The site on the beta-like region of a Methanospirillum hungatei DNA polymerase posed a problem of mixed chemistry. Its largely helical surface set aromatic and aliphatic side chains beside acidic residues and exposed backbone groups, so a partner had to cover nonpolar surface while accommodating polar atoms. An 85-residue minibinder was varied against it. The structures, and the binding outcomes drawn from them, were computed rather than measured.

Target sequence: MSLSIYSGYSLMNHPLYPGFIREVKEDNDILAVYHYGSSVNRSDFRDIDICIISYNDEQSAFFDRLLHYSGSYAAMGTVPLDITLFSLLPLYIKIQVIREGIPVFIRDDDILFDKILKTNRQWDDYEPSYRIMIE

Starting binder sequence: SKEAIRELRRLERQLALINEKMKEIRESPDPKSPESKAQIKILKKARTKIARAYLKQVLIVAGIKIDDEEFEKLLEAILEKLDAQ

In silico complex, binder last:
């Protein structure tokens, strides 16, 4: 199931991926990168969704980081890379990232697990309200 | 819930901050440069995603359900107000 669900070629074979992941590995502010959304388990997707999780969530740096990565790695003539920051995502999408996404880079497993646990706790309180809304 | 209200406040703050960043770029020395235009396009895309999440969160907190057509009309109204700021 896992290999057929994650196609591997949707992100790993993207022409911009080698340069992107190389820069990510050298950027010590980046804690983790997730591939998420429909492109994880479908072949008919329009975008490849990428979520960057940073160590430092200071709001003054959010938009500069977004502008840098989105500007540098926007694909022309291929399936676009849609790069976003975890801190900018709504809670219901954050939960999608950590539960259904595939981590393609992790710098520190322990710190990432702490962020995942915090997000899960926030979701446990929130989820009944969200379920009522979408049903 | 307390988390639902905290999320509403967080998204509202994010909308204010992204609008402030867009205004900063538009008031820069070269606002019509290709770089400035590309930055505004990226920020507008992000702002639309945040605004959509904000509207969903308002409805969750209020306990209100609306259909997709009415939702999109309200979203357009929010985006127009953000553009007017």
């Amino acid at each position: 199931m896992s290999l057929s669900i994650y196609s591997g070629y949707s992100l790993m074979n993207h022409p911009l991926y080698p340069g992107f992941i190389r820069e990510v590995k050298e950027d010590n502010d980046i804690l983790a990168v997730y591939h998420y959304g429909s492109s994880v388990n479908r072949s008919d997707f329009r975008d490849i969704d990428i979520c960057i999780i940073s160590y430092n969530d200071e709001q003054s740096a959010f938009f500069d980081r977004l502008l840098h990565y989105s500007g540098s790695y926007a694909a022309m003539g291929t399936v676009p890379l849609d790069i976003t920051l975890f801190s900018l995502l709504p809670l219901y999408i954050k939960i999608q990232v950590i539960r259904e996404g595939i981590p393609v880079f992790i710098r520190d497993d322990d710190i990432l697990f702490d962020k995942i646990l915090k997000t899960n706790r926030q979701w446990d309180d929130y989820e009944p309200s969200y379920r009522i809304m979408i049903e | 819930s307390k988390e639902a209200i905290r999320e509403l406040r967080r998204l509202e703050r994010q909308l204010a901050l992204i609008n402030e960043k867009m205004k900063e770029i538009r008031e820069s020395p070269d606002p019509k440069s290709p770089e400035s235009k590309a930055q505004i396009k990226i920020l507008k895309k992000a702002r639309t995603k945040i605004a959509r999440a904000y509207l969903k969160q308002v409805l969750i907190v209020a306990g209100i359900k609306i259909d997709d057509e009415e939702f999109e009309k309200l979203l357009e109204a929010i985006l127009e107000k953000l553009d007017a700021q």

Each variant was made from, and compared with, the best design so far, termed the reference. Residues belong to the binder unless assigned to the target.

## Variant 1

Binding under R13->Q was predicted to be preserved. In helix 1, R13 had only grazed target Q59, whereas glutamine hydrogen-bonded to it. An exposed amide pair may gain little over bonding to water. The reference was unchanged.

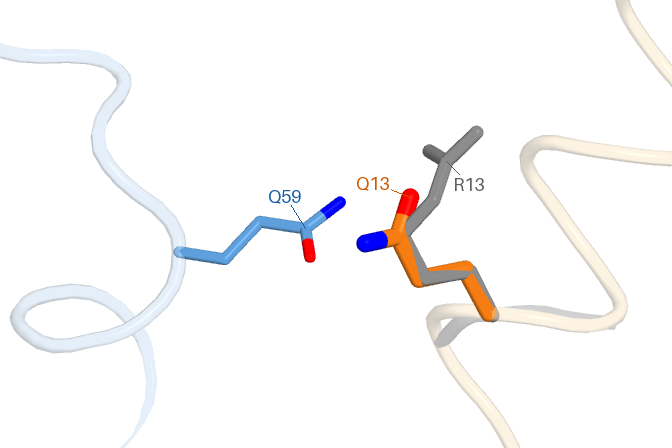
R13->Q beside target Q59, with the old side chain gray, the new one orange and target residues blue. The close-ups each come from a single predicted structure, whose polar contacts are dashed; only those that persist from model to model count as bonds in the text.

## Variant 2

Upon A53->L, the modelled complex formed far less readily, and the variant was dropped. In helix 2, leucine kept alanine's contact with target P90 and added target Y92. Elsewhere, E3, K21 and I42 lost packing on target D125, F63 and L66, respectively. The local contacts did not explain so large a penalty.

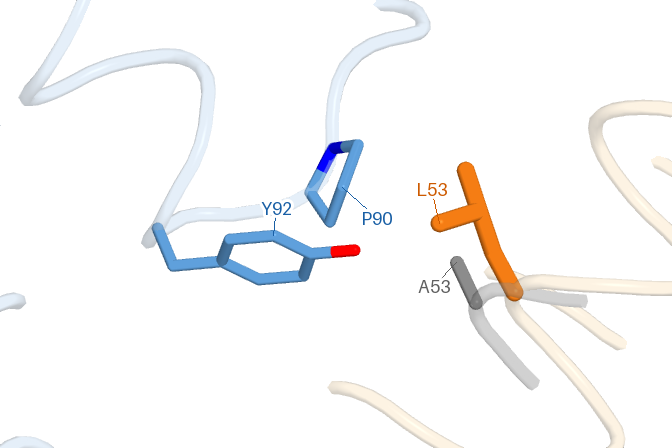
A53->L with target P90 and Y92.

## Variant 3

I42->F seemed to diminish predicted affinity sharply and was discarded. I42, in helix 2, lay against target L66, L67 and S70. Phenylalanine no longer touched target L66, suggesting that a flat ring fitted this helical surface less well than a branched aliphatic group.

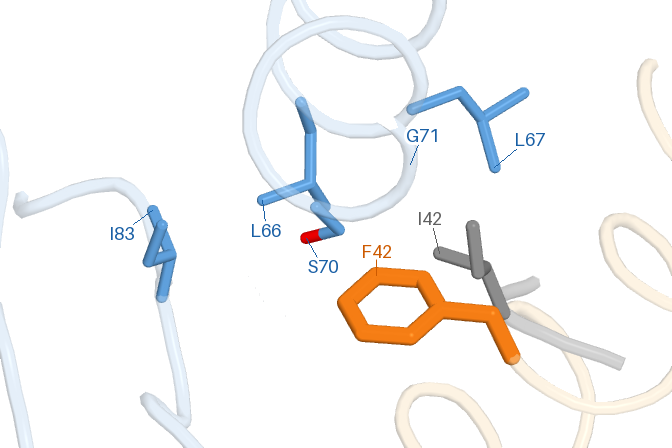
I42->F with target L66, L67, S70, G71 and I83.

## Variant 4

S1->Y/E3->D/Q57->E, compared with the reference, was predicted to reduce affinity and was not kept. The N-terminal tyrosine found no stable contact, and E57 in helix 2 retained glutamine's hydrogen bond to target Y126. In helix 1, D3 lost packing on target Q122 and the backbone hydrogen bond to target D125, while lying near that residue's like charge. Position 3 was a plausible but unisolated cause.

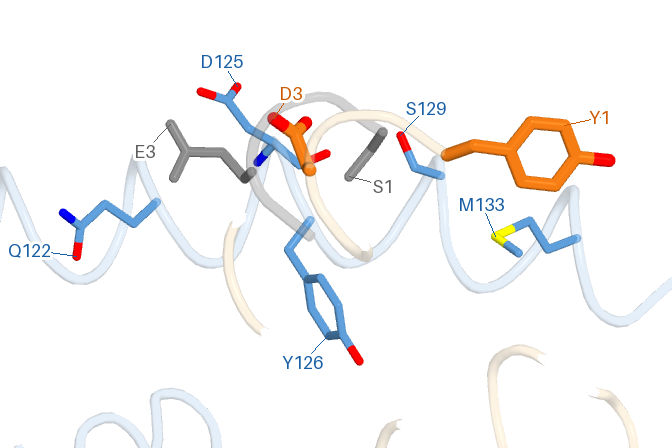
E3->D and S1->Y with target Q122, D125, Y126, S129 and M133.

## Variant 5

Binding under E7->F was predicted to be severely impaired, so the reference stood. E7, in helix 1, hydrogen-bonded to the backbone of target L91. Phenylalanine packed on target L91 and Y126 but could not make that bond, and R10 lost its bonds to the backbone of target S87 and L89. E7 thus appeared to anchor a polar network.

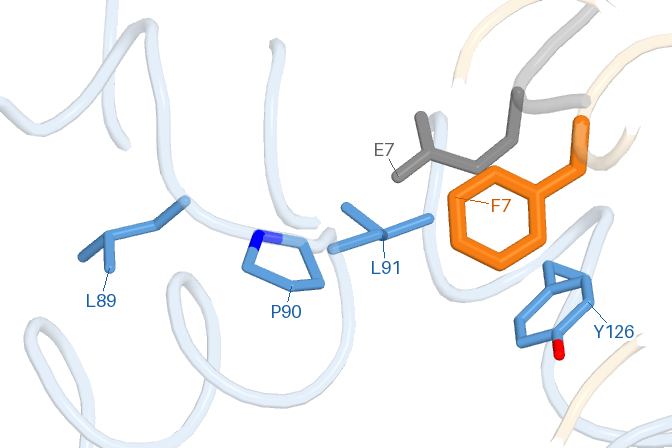
E7->F with target L89, P90, L91 and Y126.

## Variant 6

Upon E7->R/I64->E, the modelled complex formed much less readily, and neither replacement was retained. Loop position 64 only brushed target M133 with either side chain. R7 packed on target Y126 but lacked the bond to target L91, and R10 released target S87. A hydrogen-bond donor probably could not substitute for the carboxylate acceptor.

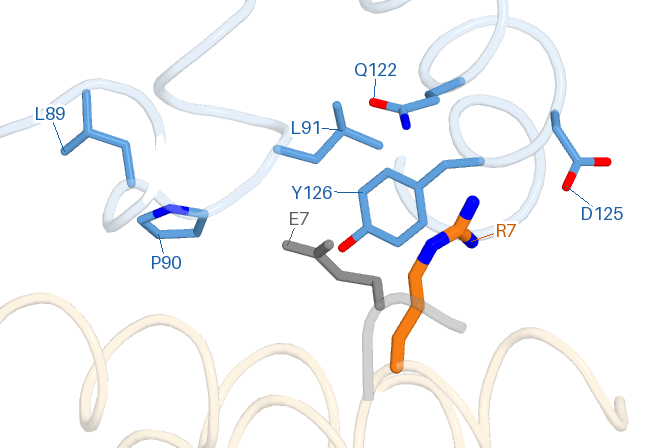
E7->R with target L89, P90, L91, Q122, D125 and Y126.

## Variant 7

Q57->Y/I60->N seemed to leave predicted affinity intact, and the reference remained. In helix 2, Y57 gave up the hydrogen bond to target Y126 and packed on target Y130. N60 left that ring, stayed against target M133 and hydrogen-bonded to target S129. Gains and losses may have cancelled.

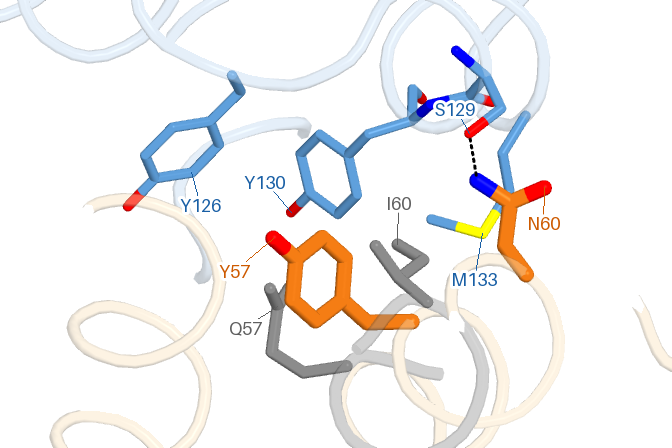
I60->N and Q57->Y with target Y126, S129, Y130 and M133.

## Variant 8

E7->I/I18->Q, compared with the reference, was predicted to reduce affinity greatly and was rejected. These helix 1 replacements removed the acceptor for the target L91 backbone and put a polar group where I18 had met target F63. No reliable binding geometry emerged, so new contacts could not be assigned.

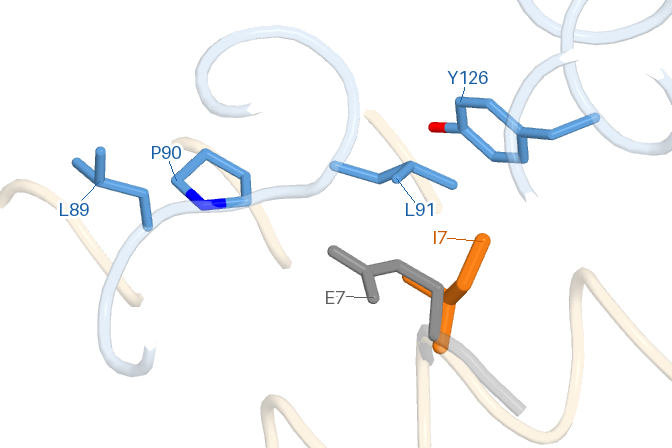
E7->I with target L89, P90, L91 and Y126, the variant superimposed on the earlier design's pose.

## Variant 9

Binding under R13->K/I18->V was predicted to be improved, and this variant became the reference. K13 packed on target Q59, which arginine had scarcely reached. V18 stayed against target F63, and I50 of helix 2 joined it. The smaller side chains may have allowed closer seating, although their contributions were not separated.

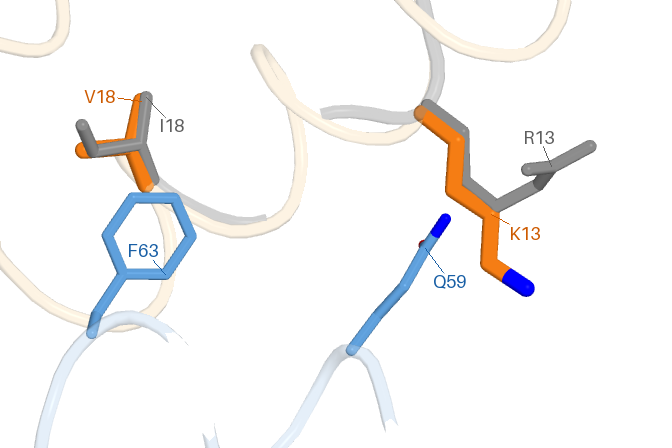
I18->V and R13->K with target Q59 and F63.

## Variant 10

Upon Q14->S/L17->S/K21->E, the modelled complex formed far less readily, and the variant was set aside. Along helix 1, S14 lost glutamine's bond to the target S87 backbone and its packing on target L88. S17 hydrogen-bonded to target Q59 but offered target F63 less nonpolar surface. E21 turned a salt bridge with target D64 into a like-charge pairing. Any of these could have contributed.

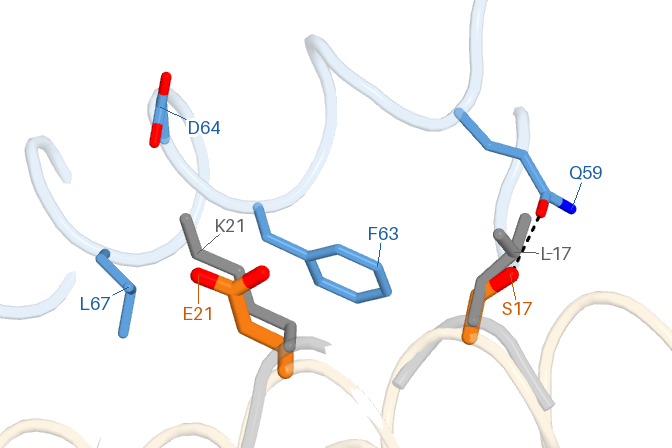
L17->S and K21->E with target Q59, F63, D64 and L67.

## Variant 11

A4->L seemed to enhance predicted affinity and was carried forward. Early in helix 1, alanine had touched only target Y126. Leucine also reached target S129, and E7 gained packing on target Y126. Fuller nonpolar coverage of this ring was the likely benefit.

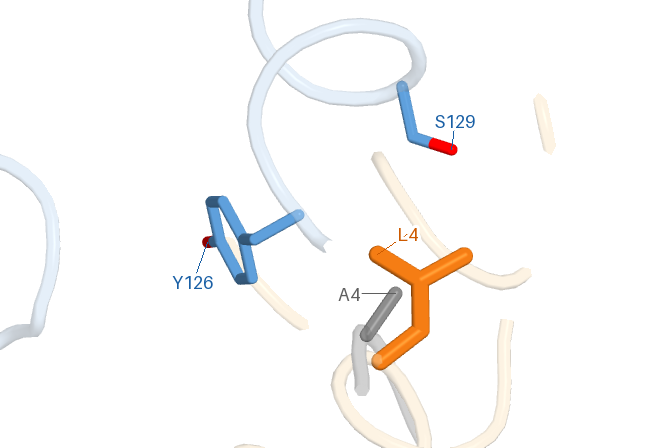
A4->L with target Y126 and S129.

## Variant 12

E3->W/Q14->E, compared with the reference, was predicted to reduce affinity and was not adopted. W3 removed a like charge near target D125 and kept the packing there, but lost the backbone hydrogen bond. E14 still touched target L88 yet no longer bonded to the target S87 backbone, presumably for lack of an amide donor. Either loss could have mattered.

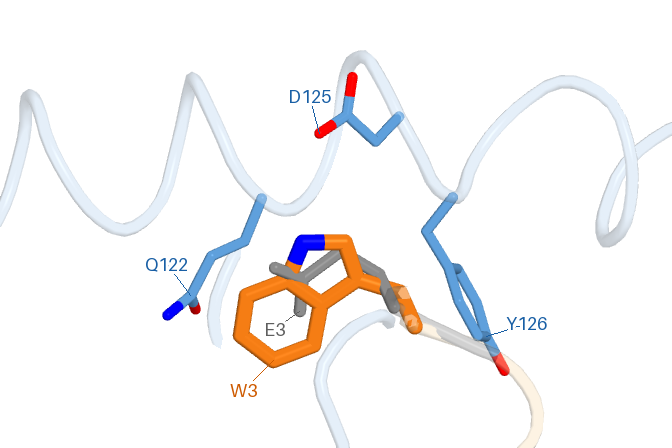
E3->W with target Q122, D125 and Y126.

## Variant 13

Binding under L4->R was predicted to be impaired, so leucine stayed. Arginine packed on the same target residues, Y126 and S129, and added a hydrogen bond to the serine. That bond apparently did not repay the cost of partly burying a flexible, charged group.

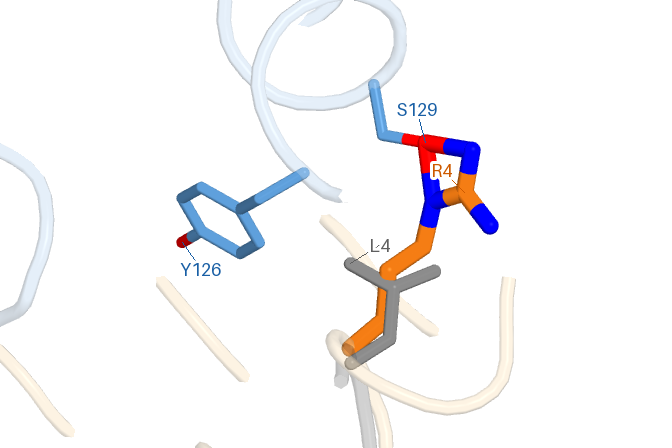
L4->R with target Y126 and S129.

## Variant 14

Upon V18->A/Q39->N/K56->F, the modelled complex formed more readily, giving a new reference. A18 and, in helix 2, N39 maintained contact with target F63 and L67, respectively. K56, also in helix 2, had packed only on target Y92, whereas phenylalanine spanned target Y92, Y130 and M133, and I60 ceded target Y130. A ring suited this aromatic and sulfur-containing patch, but its effect was not isolated.

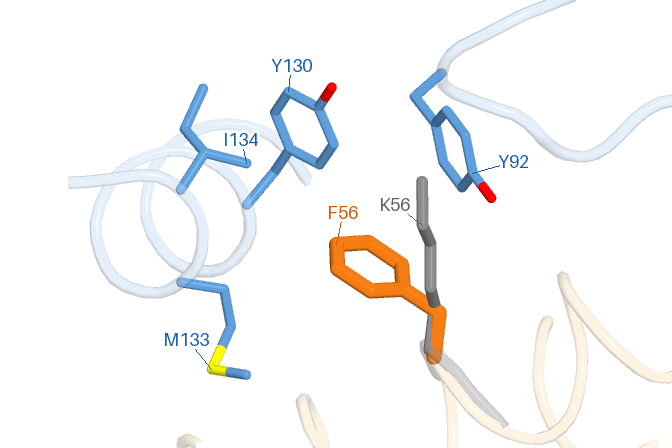
K56->F with target Y92, Y130, M133 and I134.

## Variant 15

E3->M/A38->K/A46->Q seemed to leave predicted affinity intact and was not carried forward. M3 kept the backbone bond to target D125 and added packing on target Y126. In helix 2, where the alanines had made little or no contact, K38 bonded to the target G71 backbone and Q46 packed on target L66 and L88. Why these additions brought no gain was unclear.

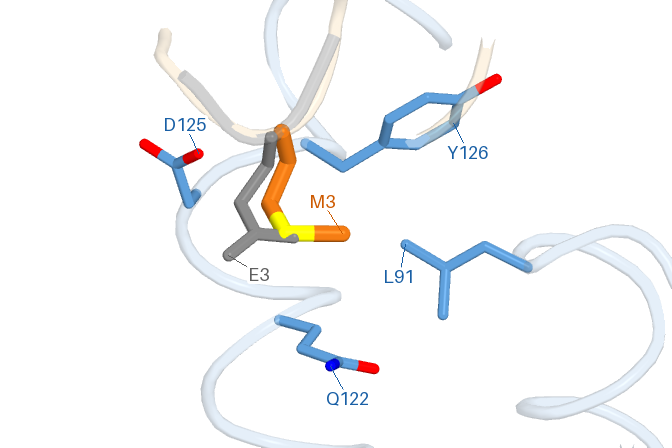
E3->M with target L91, Q122, D125 and Y126.

## Variant 16

E7->D/Q57->R, compared with the reference, was predicted to reduce affinity markedly and was discarded. D7 kept the charge but made no stable contact, probably being too short to reach the target L91 backbone. R57 packed on target Y126 without hydrogen-bonding to it, and S1 and E3 lost their bonds to target D125. The effects were not separable.

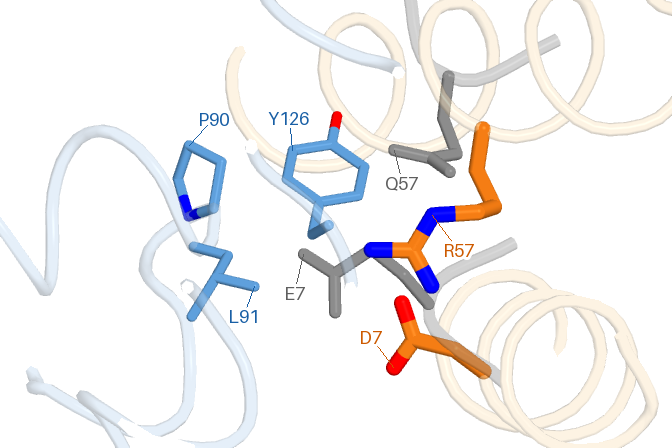
Q57->R and E7->D with target P90, L91 and Y126.

## Variant 17

Binding under A53->F was predicted to be preserved, and alanine was retained. Phenylalanine packed on target P90 and additionally I93, while the salt bridge from K45 to target D82 was lost. Bulk alone therefore could not explain the earlier leucine result.

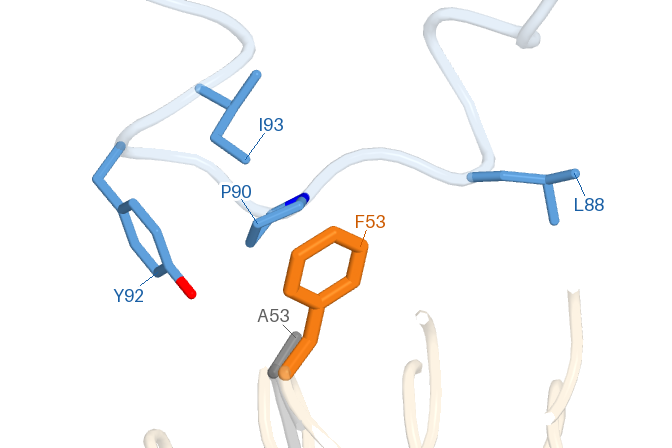
A53->F with target L88, P90, Y92 and I93.

## Variant 18

Upon N39->H, the modelled complex formed as readily, leaving the reference in place. Histidine packed on target L67 as asparagine and glutamine had, suggesting a tolerant position.

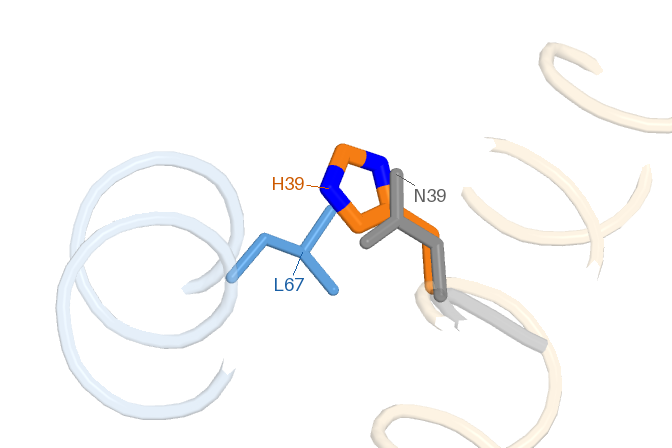
N39->H with target L67.

## Final design and site preferences

Variant 14 was the best overall, carrying A4->L/R13->K/I18->A/Q39->N/K56->F relative to the start. It was predicted to bind far better than the starting design, with a confidently modelled interface.

Final binder sequence: SKELIRELRRLEKQLALANEKMKEIRESPDPKSPESKANIKILKKARTKIARAYLFQVLIVAGIKIDDEEFEKLLEAILEKLDAQ

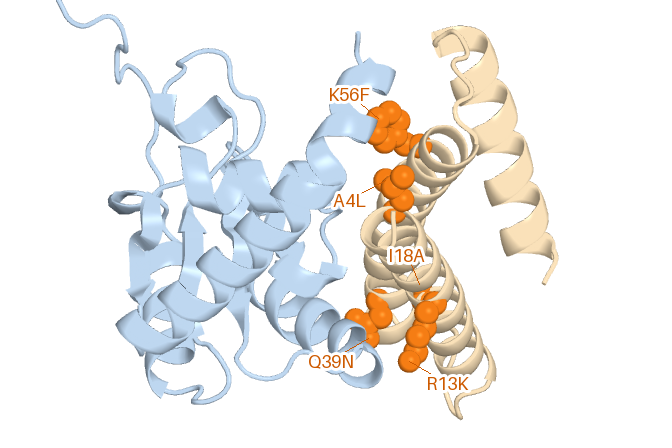
The final complex, with the target pale blue, the binder pale orange and side chains differing from the start as orange spheres.

The predictions favored a polar anchor flanked by nonpolar packing. Glutamate at position 7 bonded to the target L91 backbone, with R10 and Q14 engaging the target backbone nearby. Every variant that replaced E7 fared far worse, although only phenylalanine was tested alone.

Around this anchor, the models preferred leucine at position 4 against target Y126 and isoleucine at 42 against target L66 and L67. The best design also set an aromatic ring at 56 among target Y92, Y130 and M133, and surrounded target F63 with L17, a small residue at 18, L43 and I50. Lysine at 21 faced target D64, and lysines at 45 and 49 faced target D82.

The predictions disfavored arginine at 4, phenylalanine at 42 and leucine at 53. Combined replacements also cautioned against acid at 21, loss of the amide at 14 and loss of the backbone bond at 3. Positions 13 and 39 were more permissive, and added contacts alone did not ensure better predicted binding.